Fitting a helical minibinder to a ClbS/DfsB family protein

The target, a ClbS/DfsB family four-helix bundle protein from Chloroflexota, poses a problem of mixed chemistry. Its site combines aromatic and aliphatic side chains with charges of both signs and proline-rich loops. A binder must cover the nonpolar surface without stranding polar groups. All structures and binding outcomes here are computed, and none is measured.

Target sequence: MTRKGTCWPFIQPSNTGRMMGMDDPMSKARLLDLLRTRRAEFDAVVADVPEDRLTESGATGHWSVKDVIAHLSYHEGWYADRLHEQLRGEAYTPTELDWMPFDERNNIIYRQNKDRSLTEVQAESKAVFDRLIAGVEAHPEAFLLEPQPVPGAPEPIVIWQMLRGDVYDHYPQHITPIRDWLAAPQS

The starting binder, 67 residues long: MSFFELLDSLSEEEAARVIREQLEEMLEARRAAGKAAALLADFAIKAFVSQAREYLEERRRRRRRRR

Predicted starting complex, target first:
């Protein structure tokens, strides 16, 4: 997936709701709505795929739709785990995966998941998203929205912006390739 | 000017070293953090590592284009 994709930036507000968020302030309610709505759009695309094609390679690059689902679950799971995590006394230690170019990291995650059954991947996908939503619901709005300085960090963090980049802006990046693949001639 | 923009005056090797040193400081601060601060530190480390990776990839792309 390219980091320079334009899945979001040129949608400008009209007089209808659901505009680009540039003029609308973020709120916890809006964040939850975006997470739910963008995930539902992805789920709808997956539902349009015939079941016997969900494991067919080629939906995006060499990946199947099943592989895309597992890839998104990795990102959703990272946030769900942290949002539910009690204070554990253990530091997040960047792994070799965190330093790799995005394509290489994604390929390792792909290999780790390629032999899992479709049923297992789909069940995890539902469970991890539900955990993510519950995790966001459990935190105060100020925690999610306000810039927060962190010792040693060169800039404050803004949790909702991380969720935007890694989660709810991530779903549209995969929707378009899957739709194009479904529309393409099979020979 | 952001942390990464300040690194543009350094070689790629020096920028990578400064990044690693900053990450080590963040990891030390994370280990010292009390329960409430540890969650924020985990998010900050993830954001920093992601931004650092993208920055170093962009430095490589700029260098290739300049040749």
């Amino acid at each position: 997936m390219t980091r320079k994709g334009t899945c979001w930036p040129f949608i400008q507000p009209s007089n209808t709701g659901r505009m680009m968020g540039m003029d609308d302030p973020m709120s916890k309610a809006r964040l939850l709505d975006l997470l739910r709505t963008r995930r539902a759009e992805f789920d709808a695309v997956v539902a349009d795929v015939p079941e016997d094609r969900l494991t067919e390679s080629g939906a995006t690059g060499h990946w199947s739709v099943k592989d895309v689902i597992a890839h998104l679950s990795y990102h959703e799971g990272w946030y769900a785990d942290r949002l539910h995590e009690q204070l554990r006394g253990e530091a997040y230690t960047p792994t070799e995966l965190d330093w790799m170019p995005f394509d290489e990291r994604n390929n390792i995650i792909y290999r780790q998941n390629k032999d899992r059954s479709l049923t297992e991947v789909q069940a995890e996908s539902k469970a991890v998203f539900d955990r993510l939503i519950a995790g966001v619901e459990a935190h105060p709005e100020a925690f999610l929205l306000e810039p927060q300085p962190v010792p040693g960090a060169p800039e404050p963090i803004v949790i909702w912006q991380m969720l935007r980049g890694d989660v709810y802006d991530h779903y549209p990046q995969h929707i378009t390739p899957i739709r194009d693949w479904l529309a393409a001639p099979q020979s | 000017m952001s942390f990464f923009e300040l690194l543009d005056s350094l070689s790629e090797e020096e920028a990578a070293r400064v990044i690693r040193e900053q990450l080590e400081e963040m990891l030390e601060a994370r280990r010292a953090a009390g329960k409430a601060a540890a969650l924020l530190a985990d998010f900050a480390i993830k954001a920093f590592v992601s931004q650092a990776r993208e920055y170093l990839e962009e430095r490589r792309r700029r260098r290739r284009r300049r040749r």

Each step mutates the template, meaning the best binder so far.

1. L40I alters a leucine on the binder's third helix that lies against target F143 and Q148. Predicted binding is reduced. Isoleucine keeps both neighbors and adds target I157, but binder M26 and F48 lose contacts with the target's G152–P154 loop. Branching near the backbone may disturb how the helix sits.

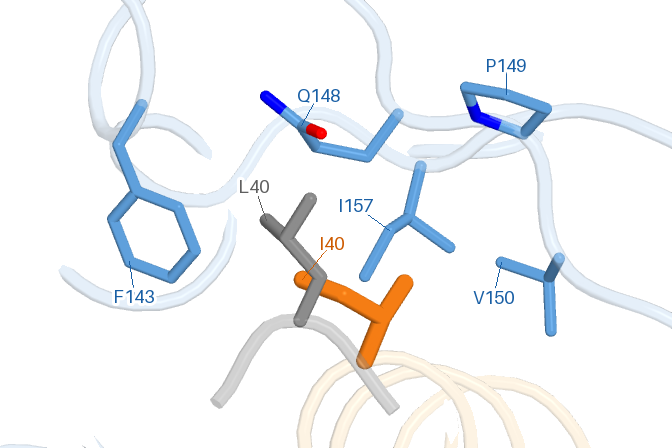
L40I near target F143, Q148 and I157, with the old side chain gray, the new one orange and target residues blue. Here and below, any dashes link polar atoms that lie close in one sampled model; the text goes by what most predictions agree on, which may be fewer bonds.

2. L40V shortens the same leucine beside target F143 and Q148. Again the calculation disfavors the change. Valine trades target F143 for V150 and I157, the same loop contacts vanish, and binder K46 loses its salt bridge to target D166. Both β-branched residues seem to fit less well than leucine.

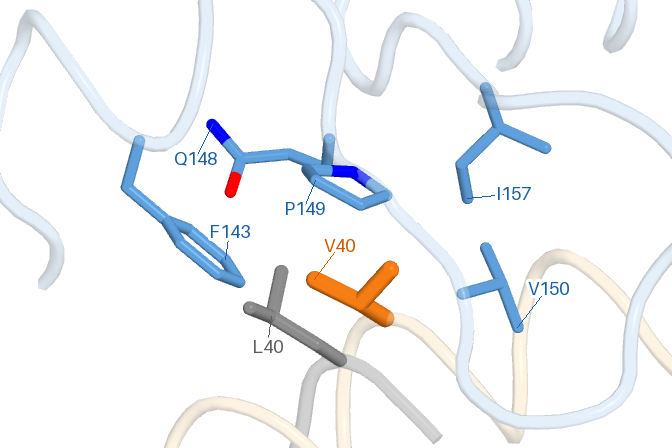
L40V with target F143, Q148, V150 and I157.

3. M26R+R30E+R53K replaces residues touching, respectively, target G152 and A153, target A91, and the target's D98–F102 stretch, where R53 hydrogen-bonds to the backbone. Computed binding goes down sharply. The model cannot place this binder reliably, and no single mutation can be blamed.

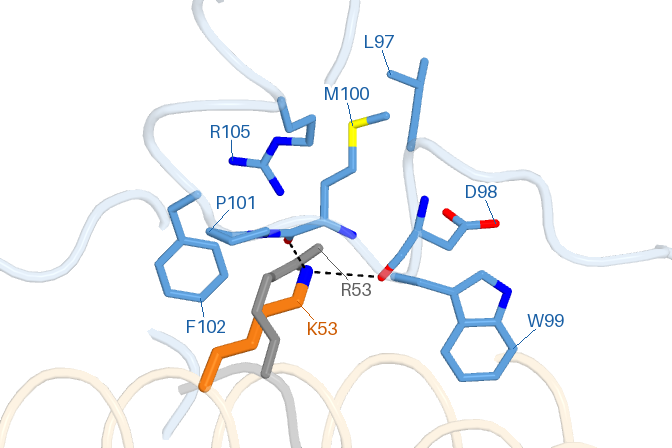
R53K with target D98, M100, P101, F102 and R105.

4. K46T replaces a lysine that runs along target W78, Y79 and M162 and pairs with D166. The variant is expected to be a weaker binder. Threonine only grazes W78, and is probably too short to supply lysine's hydrocarbon surface, besides lacking its charge.

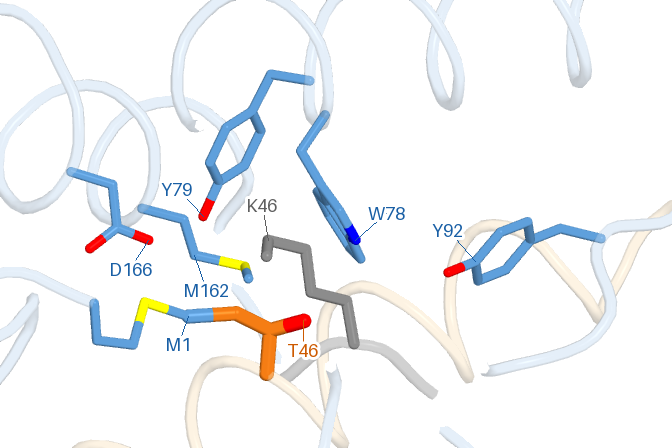
K46T with target W78, Y79, M162 and D166.

5. M26W enlarges a second-helix residue resting against target G152 and A153. The calculation strongly disfavors it. No dependable binding geometry emerges; perhaps a rigid indole cannot fit against the loop as flexible methionine does.

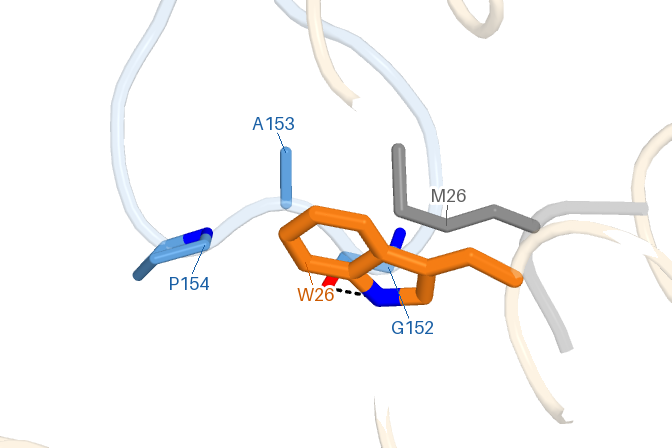
M26W beside target G152, A153 and P154.

6. F43Q replaces a ring enclosed by target W78, Y79, R82, L83, I157, I159 and M162. Predicted binding is greatly reduced, and the binder's placement becomes uncertain. A polar amide likely makes a poor substitute in this mostly hydrophobic pocket.

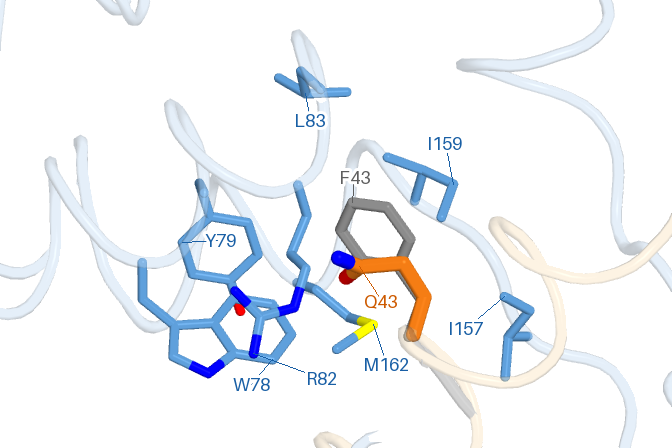
F43Q overlaid on the template's pose, among target W78, Y79, L83, I159 and M162.

7. E25I changes a second-helix glutamate with no consistent target partner. Computed binding goes up, and this variant becomes the template. Isoleucine takes over the contact with target G152 from binder M26, while binder Q22 reaches target P154. Glycine leaves its backbone exposed, and a nonpolar neighbor plausibly covers it better than a carboxylate.

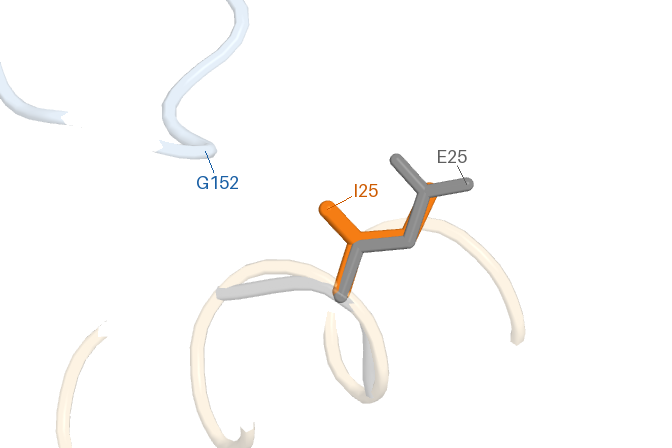
E25I near target G152, with the previous binder overlaid on the new pose.

8. E54R reverses the charge of a third-helix residue that does not regularly meet the target. Predicted binding is essentially unchanged, so the template stays. Arginine finds no lasting partner either, although binder L27 gains target W99.

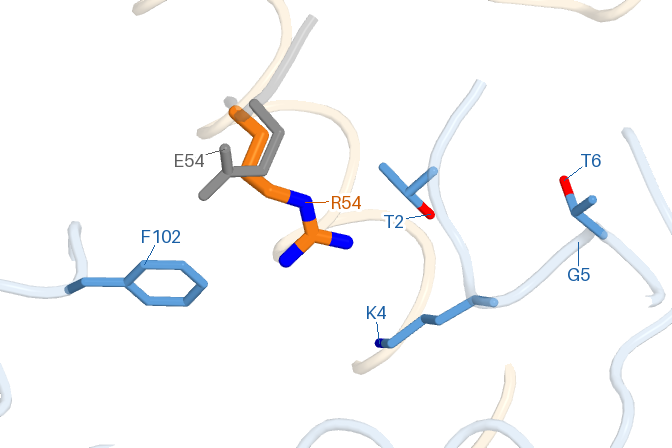
E54R with target K4, T6 and F102.

9. E54I makes that unengaged glutamate nonpolar. The calculation shows no clear preference, and the mutation is set aside. Isoleucine reaches target W8, and binder L27 again meets target W99, but these additions apparently contribute little.

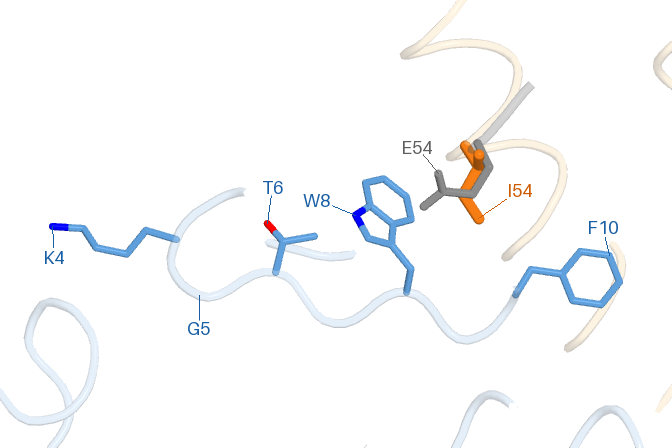
E54I with target T6, W8 and F10.

10. S2H replaces a serine near the binder's N-terminus that just brushes target E155. Computed binding stays about level, leaving the template as it is. Histidine lies against E155 and hydrogen-bonds to it, a bond that may merely replace one to water.

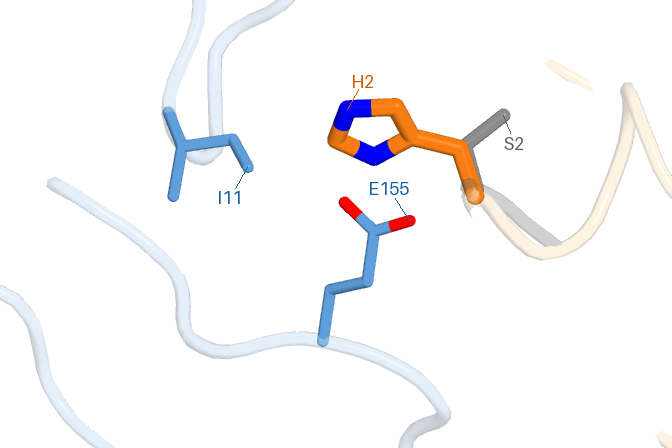
S2H near target I11 and E155, with the template overlaid on the variant's pose.

11. R30D+D42W+S50M alters R30, now only skimming target Y92; D42, which rests against Y92; and S50, which grazes target F102. A much weaker binder is expected. Tryptophan spreads over target Y92, P94 and W99, but D30 has no regular partner and M50 makes only glancing contacts. The extra aromatic contact does not rescue the combination, whose individual effects remain unresolved.

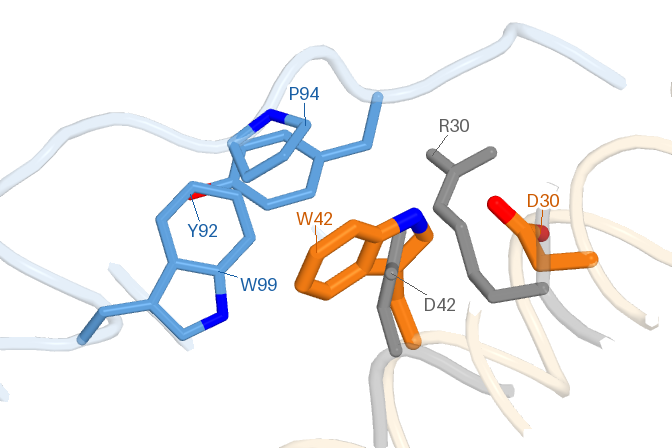
D42W and R30D with target Y92, P94 and W99.

12. L39T+A47D+E54R changes third-helix residues that touch, respectively, target Q86, target M162 and nothing consistently. The calculation favors the set, and all three enter the template. The binder shifts: T39 meets target R82 and Q86 and hydrogen-bonds to the E90 backbone, D47 remains against M162, and R54 stays unengaged. The new bond may help, and E54R alone was neutral in step 8, but the benefit cannot be assigned to one mutation.

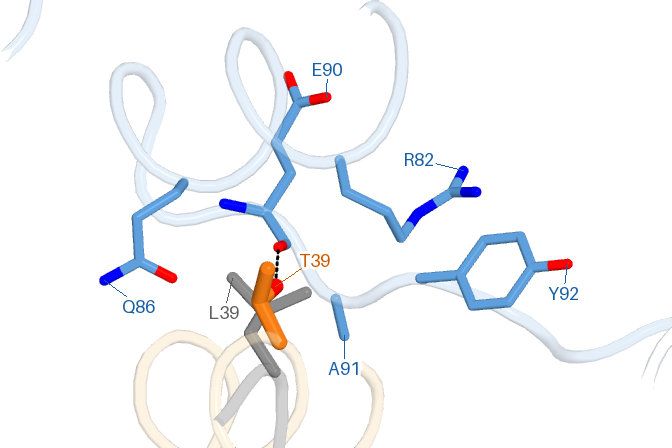
L39T with target R82, Q86 and E90.

13. R30I replaces an arginine that, in the shifted pose, hydrogen-bonds to the target's Y92 backbone and lies along P94. Computed binding falls steeply. Isoleucine only brushes target P151, and binder T39 loses target R82 and its bond to E90. Arginine's reach and hydrogen-bond donors probably secure this edge of the interface.

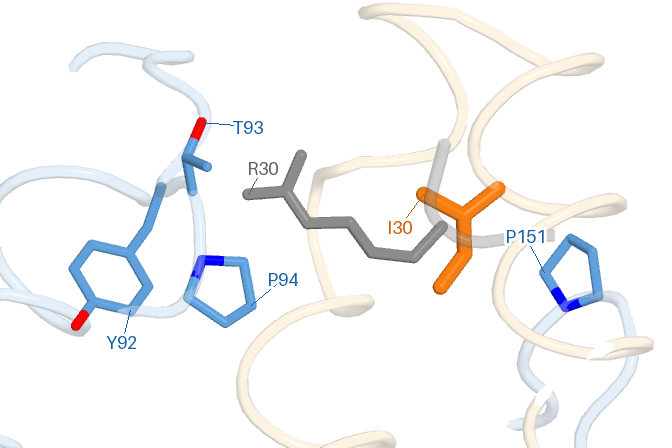
R30I with target Y92, P94 and P151.

14. D42Y+F43W+D47Y puts large aromatics where the binder meets target Y92, the pocket lined by W78 and Y79, and M162, respectively. This set is heavily disfavored by the calculation. Y42 gains neighbors and a hydrogen bond to target D98, and Y47 keeps M162, but W43 loses target W78 and I157. Crowding is plausible, though the mutations cannot be separated.

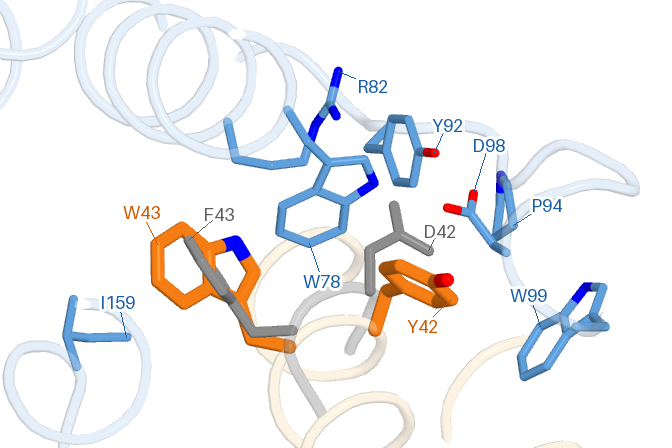
F43W and D42Y with target W78, Y92, D98 and I159.

15. I25S+K46G+D47L changes the isoleucine over target G152, the lysine spanning target W78, Y79, M162 and D166, and the aspartate beside M162. Predicted binding is drastically reduced, with no trustworthy arrangement of the complex. Steps 4 and 7 suggest that K46 and I25 are both missed, and glycine may also loosen the helix.

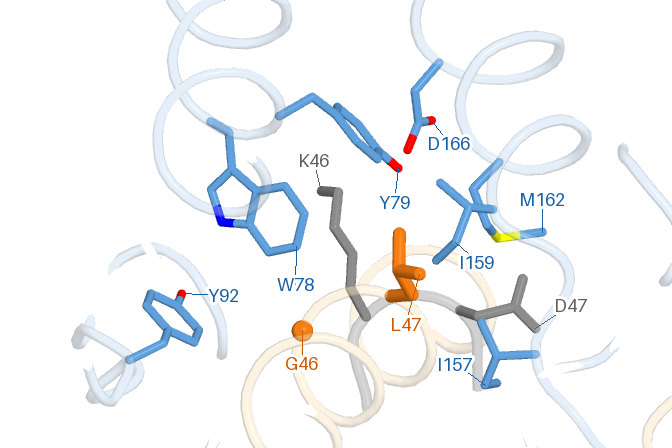
K46G and D47L with target W78, Y79, M162 and D166.

16. D42A trims the aspartate lying against target Y92. The result is expected to bind more weakly. Alanine still touches Y92, and binder T39 gains a hydrogen bond to its backbone, but binder F43 loses target L83. A less snug fit in the pocket may be responsible, though the contacts do not settle it.

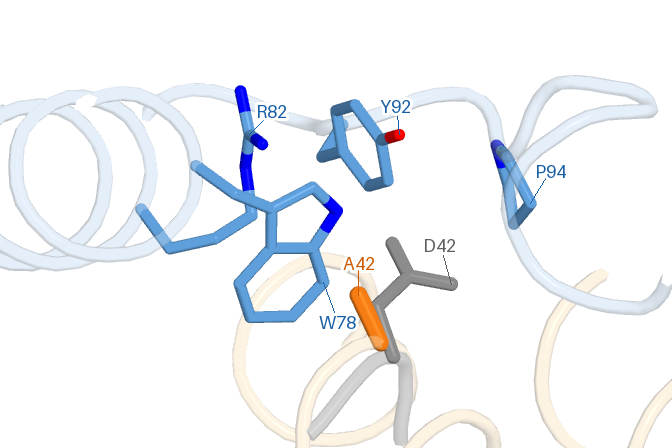
D42A with target W78, R82 and Y92.

17. F48L replaces a third-helix ring that rests on target P154. Computed binding goes down. Leucine finds no consistent partner, suggesting that the flat aromatic face, well suited to stacking on proline, is useful here.

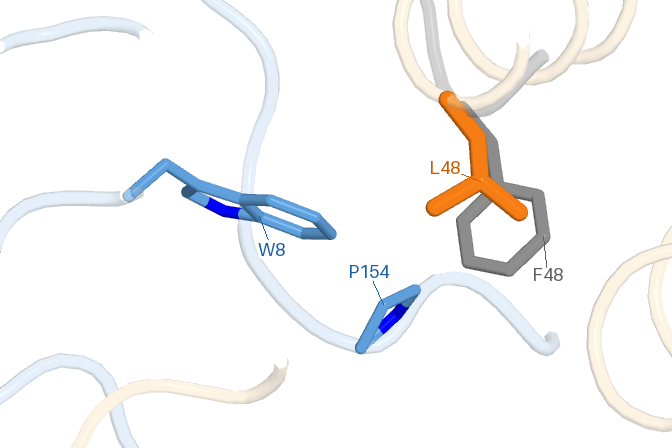
F48L with target W8 and P154.

18. R53N shortens an arginine whose contact in this template is target F102. Predicted binding is improved, and the mutation is kept. Asparagine stays against F102 and hydrogen-bonds to its backbone, while binder L23 and V49 gain target W99. A short, neutral amide likely suits this backbone, and it also removes a positive charge from the region around target R105.

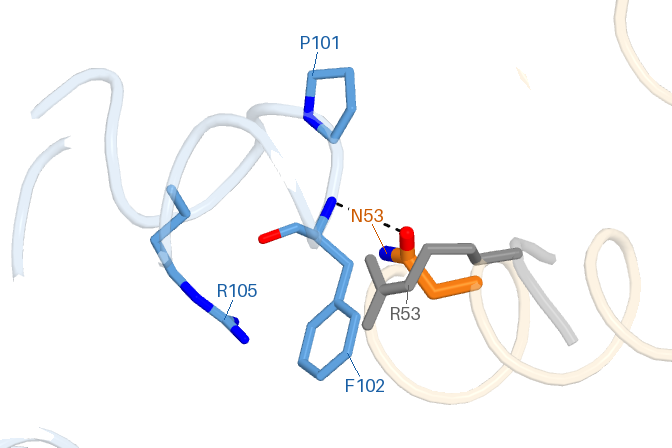
R53N with target P101, F102 and R105.

The best design overall carries E25I+L39T+A47D+R53N+E54R. It is expected to be a much stronger binder than the start, and its interface is modelled with confidence.

Final sequence: MSFFELLDSLSEEEAARVIREQLEIMLEARRAAGKAAATLADFAIKDFVSQANRYLEERRRRRRRRR

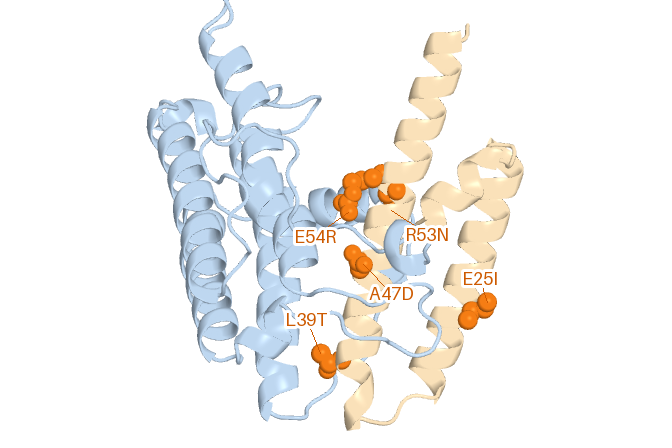
The final complex, with the target pale blue, the binder pale orange and side chains that differ from the start as orange spheres.

The predictions favor a hydrophobic center edged with hydrogen bonds to the target's backbone. At the center, binder F43 fills the pocket around target W78, Y79, L83 and M162, flanked by leucine at 40 and the long lysine at 46, whose salt bridge is absent from the final model. The target's G152–P154 loop favors binder I25, a flexible M26 and an aromatic F48. At the edges, binder R30, T39 and N53 bond to the backbone of target Y92, E90 and F102, respectively, although T39 and D47 are supported only as part of a set. Aspartate is preferred to alanine at binder position 42, while positions 2 and 54 appear tolerant.

The calculations argue against a polar amide at binder position 43, β-branching at 40, tryptophan at 26, and shortening R30, K46 or F48. Combinations that add large aromatics at 42 also fare poorly, so extra contact alone is no guide to better predicted binding.